A glutamate on a loop of the target, reached by lysines from separate loops of the binder, is the most distinctive residue of this site. The target is a tyrosine specific protein phosphatases domain-containing protein from Halobacteria, and the binder is a 119-residue nanobody. All structures here are computed rather than measured, so every effect on binding is a prediction too.

The target sequence: MKSEHQIINNLRIKQRHEMSKYRFGPAAPDENIVFGACRPGYPSDSPTSKMIDEWIEFMRERHIERVCCLLDEKIEHYDKLLNRYEQEFGAESICHAPITDHETISKPTLLETVLPFLREARTNSERAVVHCSAGIGRTGHVLALWLTHERGYNVKNAIEEVERKTCGKRNPCEVTDIEQLEWLSH

The starting nanobody: EVQLVESGGGLVKPGGSLRLSCAASGFTLEDYLMAWFRQAPGKEREFVSKIWTDGFTLYADSVKGRFTISRDNAKNSLYLQMNSLRAEDTAVYYCARKVLEDGRVRYIWGQGTLVTVSS

In silico complex, binder last:
């Protein structure tokens, strides 16, 4: 028979593991709507249906209702993935805003696609996860831009908050720089 | 068969309180994501609050700290406690059940109950 101490310790270990999984975390410590993550099955090139199911269940357990997918990769699992998102979350809850790997979001894509989607999520208190492949660069700079546009952060503080996540460091400056972020924040 | 019936609306002065109720029939309320929405005259229906099957809650920014969603599973009922009411809270309030049909998000709505906040 497990002791109460053992049961509590096992729960803490499980929670800690789940919090770091998929590089999942809010855009900033006080952010309650917009989250970041890696894609299902990362870093495997061929995620199985089970890996996708597990990612989706993890997101549901975190009360995620919307997915903003930044993938531009034209591979088989990519097409299957978007279809699964629509089936599991609803077509209206999915935003596909492809950004070429290691590149910065275009101003039109940011202002006309990504931010309107995330604002709708906030208006309806629907948690949204933003993901690319690794959840570091493309995801990182989009989260920083959410903070500058919608949460009153200046660019420097937005970068710092996005980089400080304990579940795995994001790096907005992997795909952009401060000058581009300043320009995109206007 | 599936029905949501709101009650508890009325006229209240700014700073006052009201408690809205939503009686559910034809389904078990605790098995679904339940929500409150409201619609002011001339405006689109807007989200107010929601409660997940596991009891997790979220609120629109405009009502945080003033409104509390809750449910009573034995009575199959959803509630919205509204405190510190303001004129801008005047609206028809709707109870809603979120459903996913054929890959589409849809809500099943009640008839609404009117809340008027006026001096």

Numbering runs sequentially along each chain, not by an antibody scheme. The nanobody's K50 and K98 form salt bridges with that glutamate, target E65. Its CDR2 loop lies against target H63, S125 and R127, while CDR3 reaches target E88, A91 and E92. Replacements are always in the nanobody, and each mutant is compared with the parent sequence, the best design so far.

Is binding increased, decreased or unchanged by L33F, D54L and Y107G? Greatly decreased, the prediction says, with no reliable pose. Nanobody L33 and Y107 only graze the target in the parent sequence, but D54 hydrogen-bonds to target H63. Leucine's side chain cannot make that bond, which may be part of the cost.

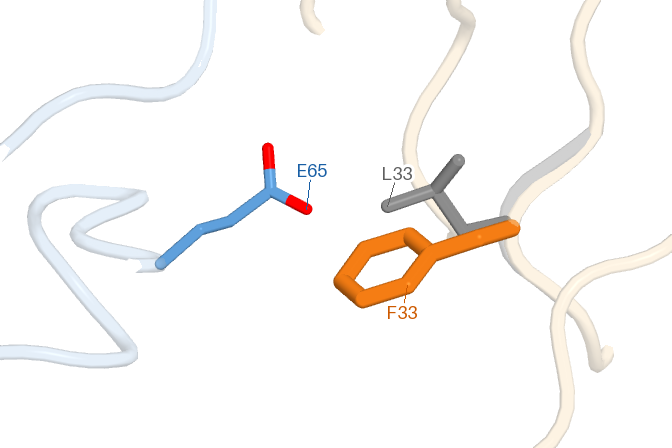
L33F is overlaid on the parent pose near target E65, with the old side chain gray, the new one orange and the target's residues blue. Here and below, any dashes link polar atoms that lie close in one sampled model; only those that persist from model to model count as bonds in the text.

What do L33Y, F56Q and G103K do to affinity? They lower predicted affinity sharply, and the complex becomes uncertain. Glutamine removes the ring that rests against target H63 and R127. Lysine replaces a CDR3 glycine whose backbone hydrogen-bonds to that of target A91, a close approach that may leave little room for a side chain.

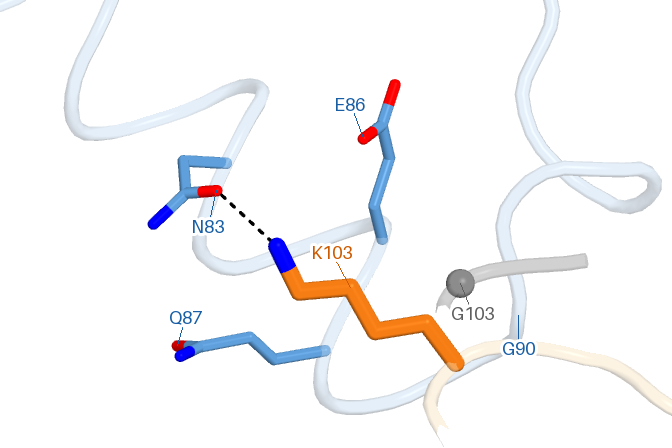
G103K is shown with target N83, E86, Q87 and G90.

Does the mutant with L58E and V105A gain or lose affinity? It is predicted to lose a great deal, and finds no convincing placement. Nanobody L58 lies against target S125, where a partly buried charge could be costly. V105 bonds to target E92 through its backbone, which alanine retains, though the smaller side chain might support the loop less well.

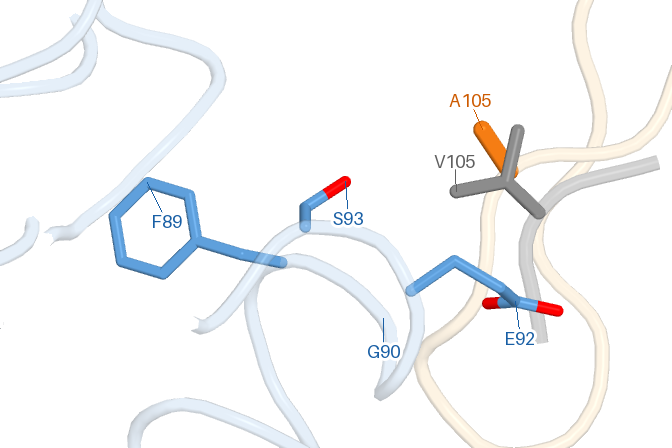
V105A is laid onto the parent pose beside target F89, G90, E92 and S93.

Do K50R, F56Q and G103Y make a weaker or stronger partner? Much weaker, by prediction, with no dependable pose. Nanobody K50 both pairs with target E65 and hydrogen-bonds to the backbone of target S125. Arginine keeps the charge but may not fit that geometry; the lost ring and glycine are equally plausible causes.

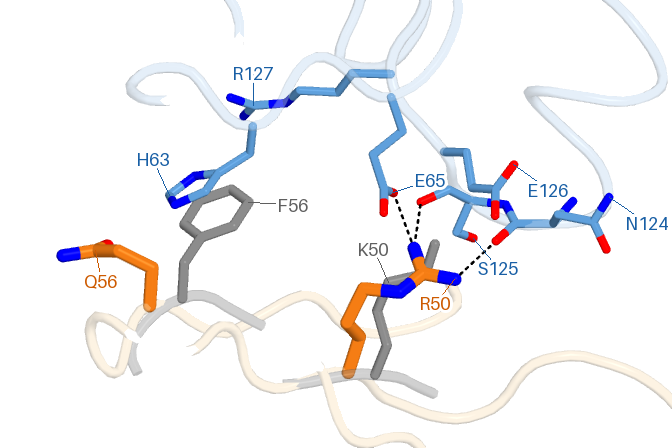
K50R and F56Q appear with target H63, E65, S125 and R127.

Should the pairing of D54S and K98R be avoided? Yes, modelled binding drops steeply, and the docking is unresolved. Both replacements look mild, yet serine may fall short of target H63, and arginine's broad tip may not meet target E65 as lysine does.

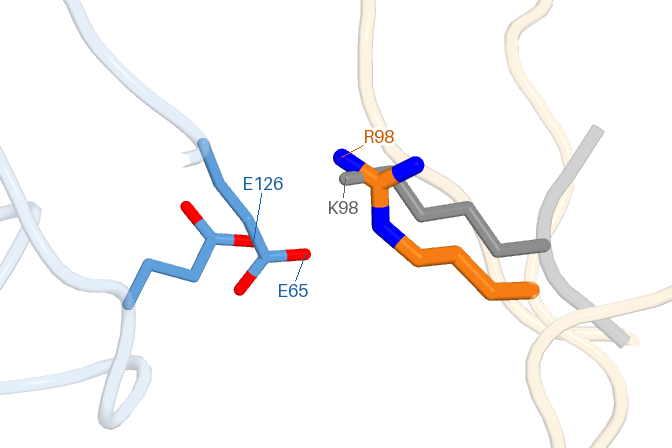
K98R is drawn with target E65 and E126.

Do K50L, F56Y and V105R leave binding increased, decreased or unchanged? Computed binding is heavily decreased, and no clear arrangement emerges. Leucine cannot reproduce the lysine's salt bridge to target E65. Arginine at 105 might seem suited to nearby target E92, but any such benefit fails to rescue this combination.

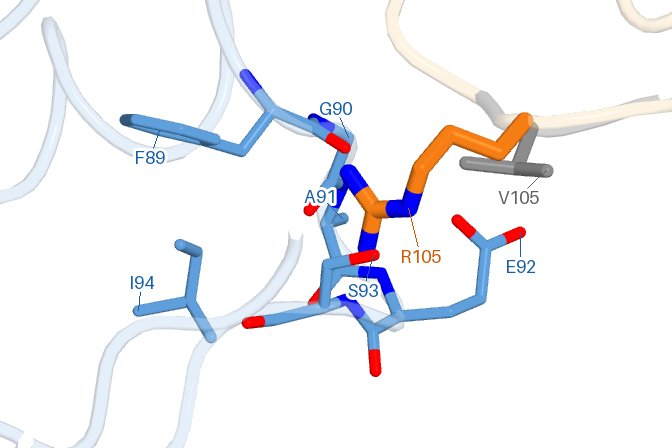
V105R is superimposed on the parent pose near target residues F89 through I94.

What happens to affinity with K98S and L100F? It is expected to fall a long way, and the pose is in doubt. Serine gives up CDR3's salt bridge to target E65, while phenylalanine puts a rigid ring where leucine fits against target E88. Either could be responsible.

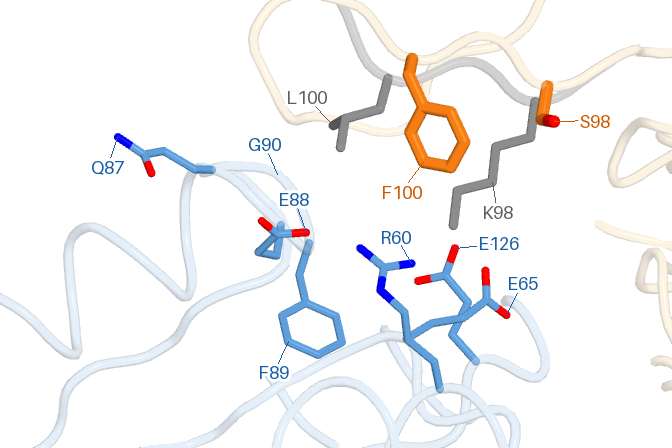
K98S and L100F are placed on the parent pose with target E65, E88 and their neighbours.

Does a mutant carrying K50H, F56Q and Y59L gain or lose affinity? It loses heavily in the prediction, with no trustworthy complex. Histidine is shorter than lysine and mostly neutral, so it is probably a poor partner for target E65. The ring against target H63 and R127 also goes, as does the tyrosine whose backbone bonds to target S125.

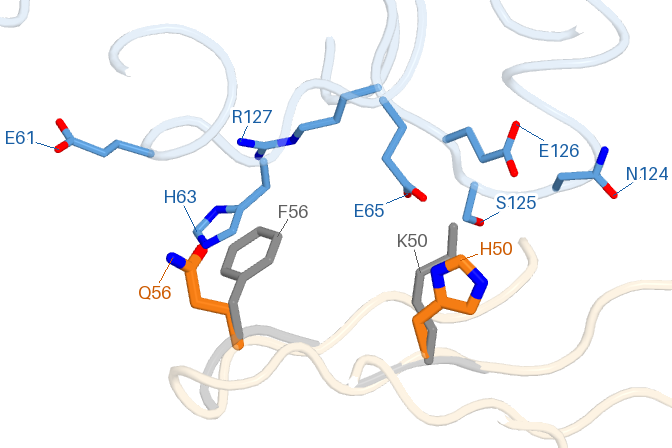
K50H and F56Q are overlaid on the parent pose among target H63, E65, S125 and R127.

Is the mutant with L58M, E101R and D102G a weaker or stronger partner? Stronger, it appears from the model, and it becomes the parent sequence. Flexible methionine keeps leucine's contact with target S125 and also reaches target R127. Nanobody positions 101 and 102 make no lasting contact before or after, but nearby R104 now leans on target E92, and R106 forms a salt bridge with it. Removing negative charge from CDR3 may suit this acidic surface, although no replacement can take the credit alone.

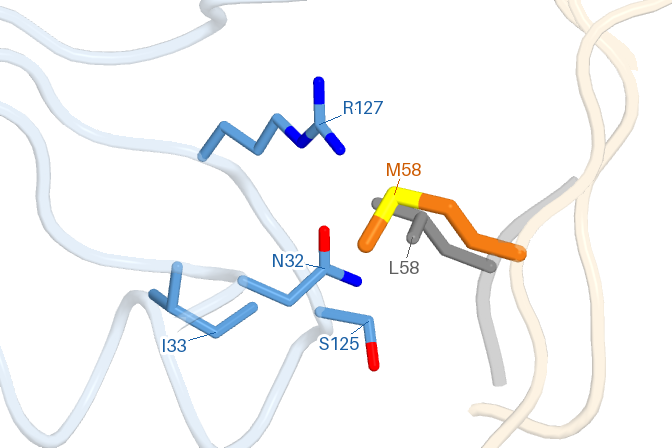
L58M is shown with target N32, I33, S125 and R127.

Should D54G with F56M be avoided? Yes, predicted binding drops far below that of the new parent sequence, without a settled pose. Both original side chains touch target H63. Glycine removes the hydrogen-bonding group, and methionine, though hydrophobic, lacks phenylalanine's flat face.

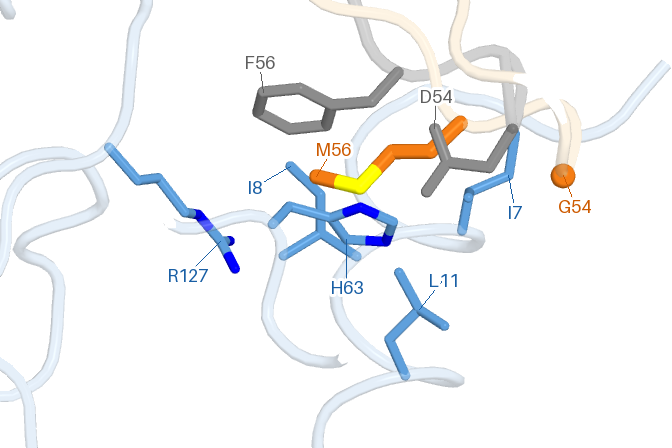
D54G and F56M appear with target I7, I8, L11, H63 and R127.

Is binding increased, decreased or unchanged with W52Y, D54Y and F56V? Strongly decreased, as computed, and the nanobody cannot be placed with confidence. All three positions lie against target H63, and W52 also touches target E65. Redistributing so much bulk probably spoils the fit around the histidine.

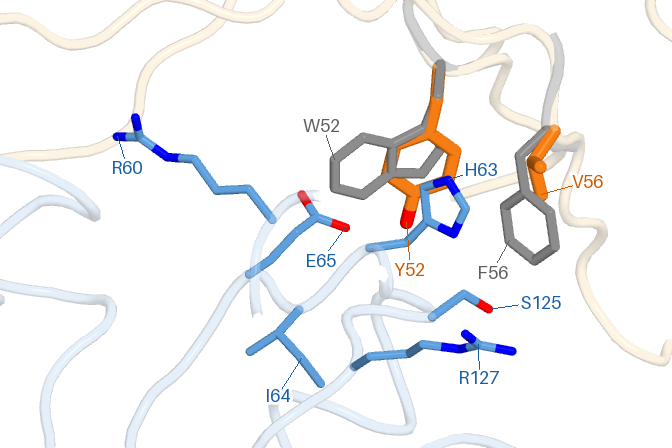
W52Y and F56V are laid onto the parent pose near target H63, E65 and R127.

What do M58N and L100F do to affinity? They lower it greatly in the model, leaving the pose unclear. Short, polar asparagine probably cannot span target S125 and R127 as methionine does. Nanobody L100 only brushes target Q87 through G90 in this parent sequence, but a larger ring there could still interfere.

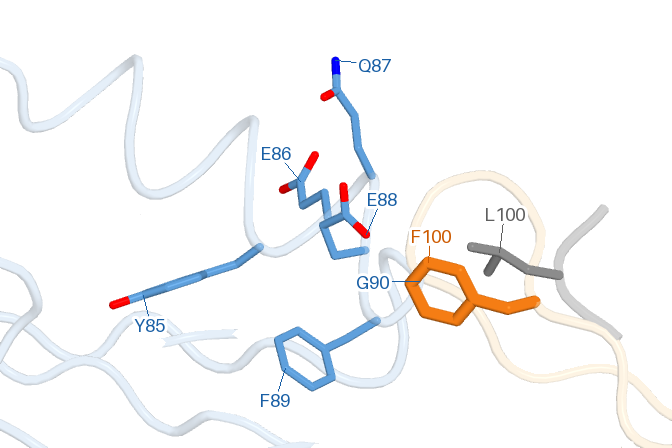
L100F is set on the parent pose alongside target residues Y85 through G90.

Does the nanobody gain or lose affinity with Y59L and R104S? It loses much of its predicted affinity and has no credible docking. Nanobody Y59 now scarcely meets target S125, whereas R104 lies along target E92 and forms a salt bridge with it. Losing that charge pair is the more visible explanation, though it is not tested alone.

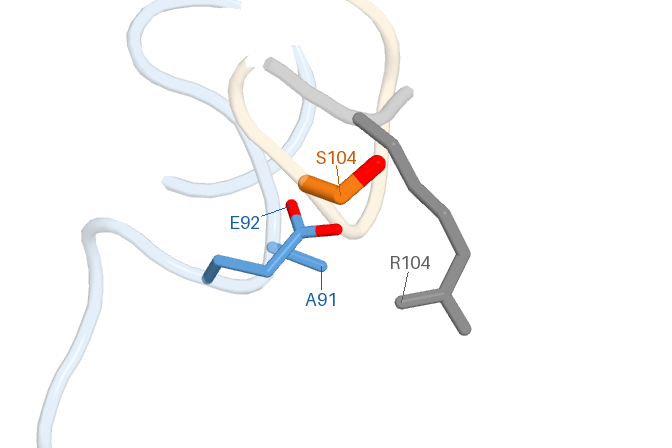
R104S is overlaid on the parent pose beside target A91 and E92.

Do F56L, Y59R and G103A give a weaker or stronger partner? Far weaker, the prediction suggests, with no well-defined complex. Leucine may cover target H63 and R127 less well than a ring, and even alanine's methyl could disturb the backbone bond to target A91. The parent's faint contact at position 59 says little about arginine's role.

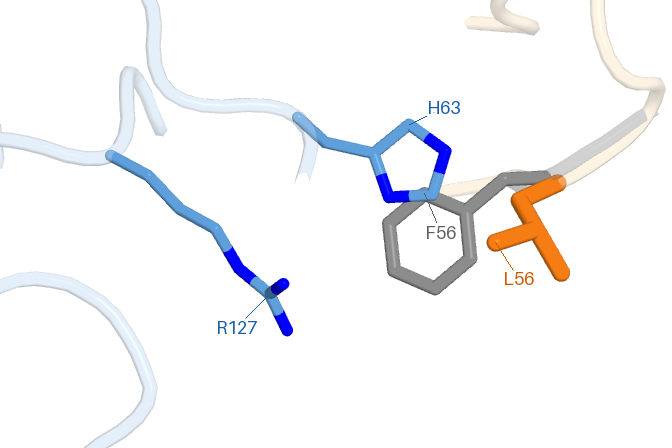
F56L is superimposed on the parent pose with target H63 and R127.

Should W52F with Y59W be avoided? No, the pair boosts predicted binding, and both replacements join the parent sequence. Phenylalanine keeps tryptophan's contacts with target H63 and E65 using a smaller ring. Nanobody W59 regains the backbone hydrogen bond to target S125 seen in the starting design. Since that bond uses the backbone, any help from the new side chain is presumably indirect, and the two replacements' effects cannot be separated.

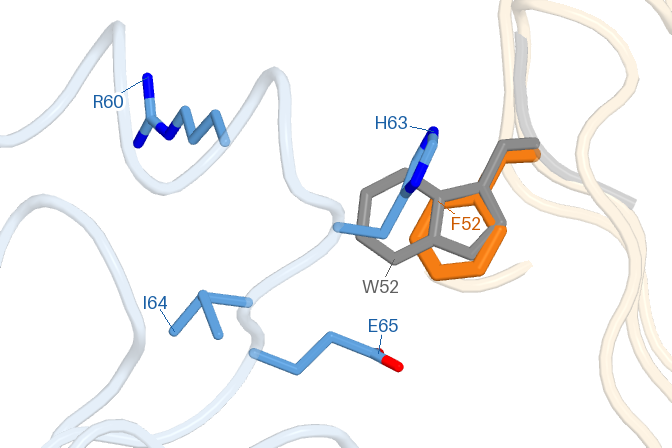
W52F is drawn with target R60, H63, I64 and E65.

Do L100I, G103R and R106Y increase binding, decrease it or leave it unchanged? They decrease modelled binding severely, and the nanobody adopts a different pose. Its R103 touches target Q87 and forms a salt bridge with target E88, but the backbone bond to target A91 is gone. Position 100 leaves target E88 to skim target R60 and H63, and position 106 loses what had become a faint touch on target E92. A new salt bridge evidently need not make up for a displaced interface.

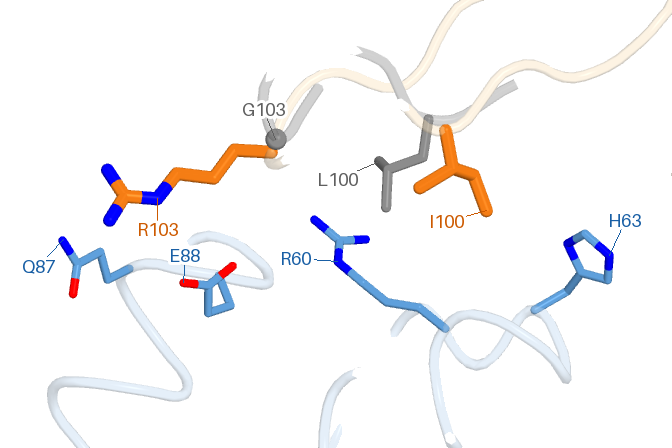
G103R and L100I appear with target R60, H63, Q87 and E88, with the old binder laid onto the new pose.

What happens to affinity with G103N and R104Y? It falls sharply in the prediction, and no firm pose remains. Tyrosine cannot replace arginine's charge pairing with target E92, and asparagine may crowd the backbone's approach to target A91.

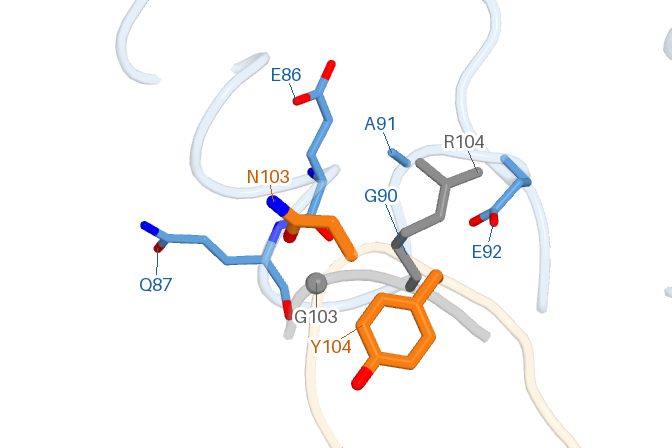
G103N and R104Y are placed on the parent pose near target G90, A91 and E92.

The best design overall carries W52F, L58M, Y59W, E101R and D102G. It is predicted to bind far better than the starting nanobody, through a confidently modelled interface.

Its sequence: EVQLVESGGGLVKPGGSLRLSCAASGFTLEDYLMAWFRQAPGKEREFVSKIFTDGFTMWADSVKGRFTISRDNAKNSLYLQMNSLRAEDTAVYYCARKVLRGGRVRYIWGQGTLVTVSS

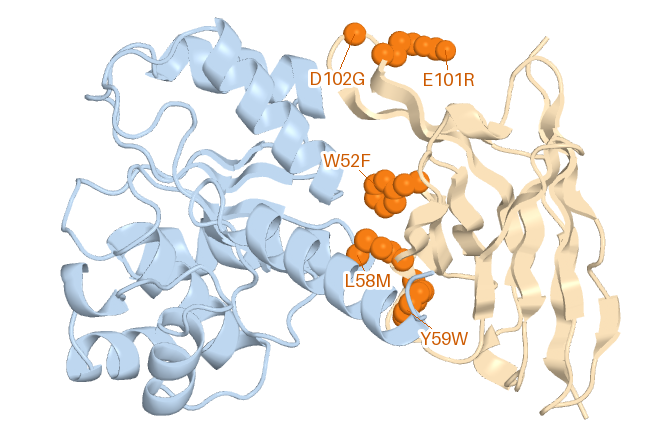
The whole final complex shows the target in pale blue and the binder in pale orange, with side chains that differ from the start as orange spheres.

For this target, the predictions favor a binder that meets its glutamates with positive charge: lysines at 50 and 98 for target E65, and arginine at 104 for target E92. Around target H63 they favor phenylalanines at 52 and 56, with a hydrogen-bonding aspartate at 54. Methionine at 58 spans target S125 and R127, with tryptophan beside it at 59. In CDR3, the preferred design keeps L100 against target E88, holds the backbones of G103 and V105 close to target A91 and E92, and drops the acids at 101 and 102. The nanobody's framework adds F47 against target N124 and S125, and D61 paired with target R122, though neither position is varied.

The predictions disfavor combinations that replace either lysine, even with arginine, alter D54 or F56, put a polar residue at 58, remove the charge at 104 or give position 103 a side chain. Because every mutant carries several replacements, each of these single-position preferences remains an inference.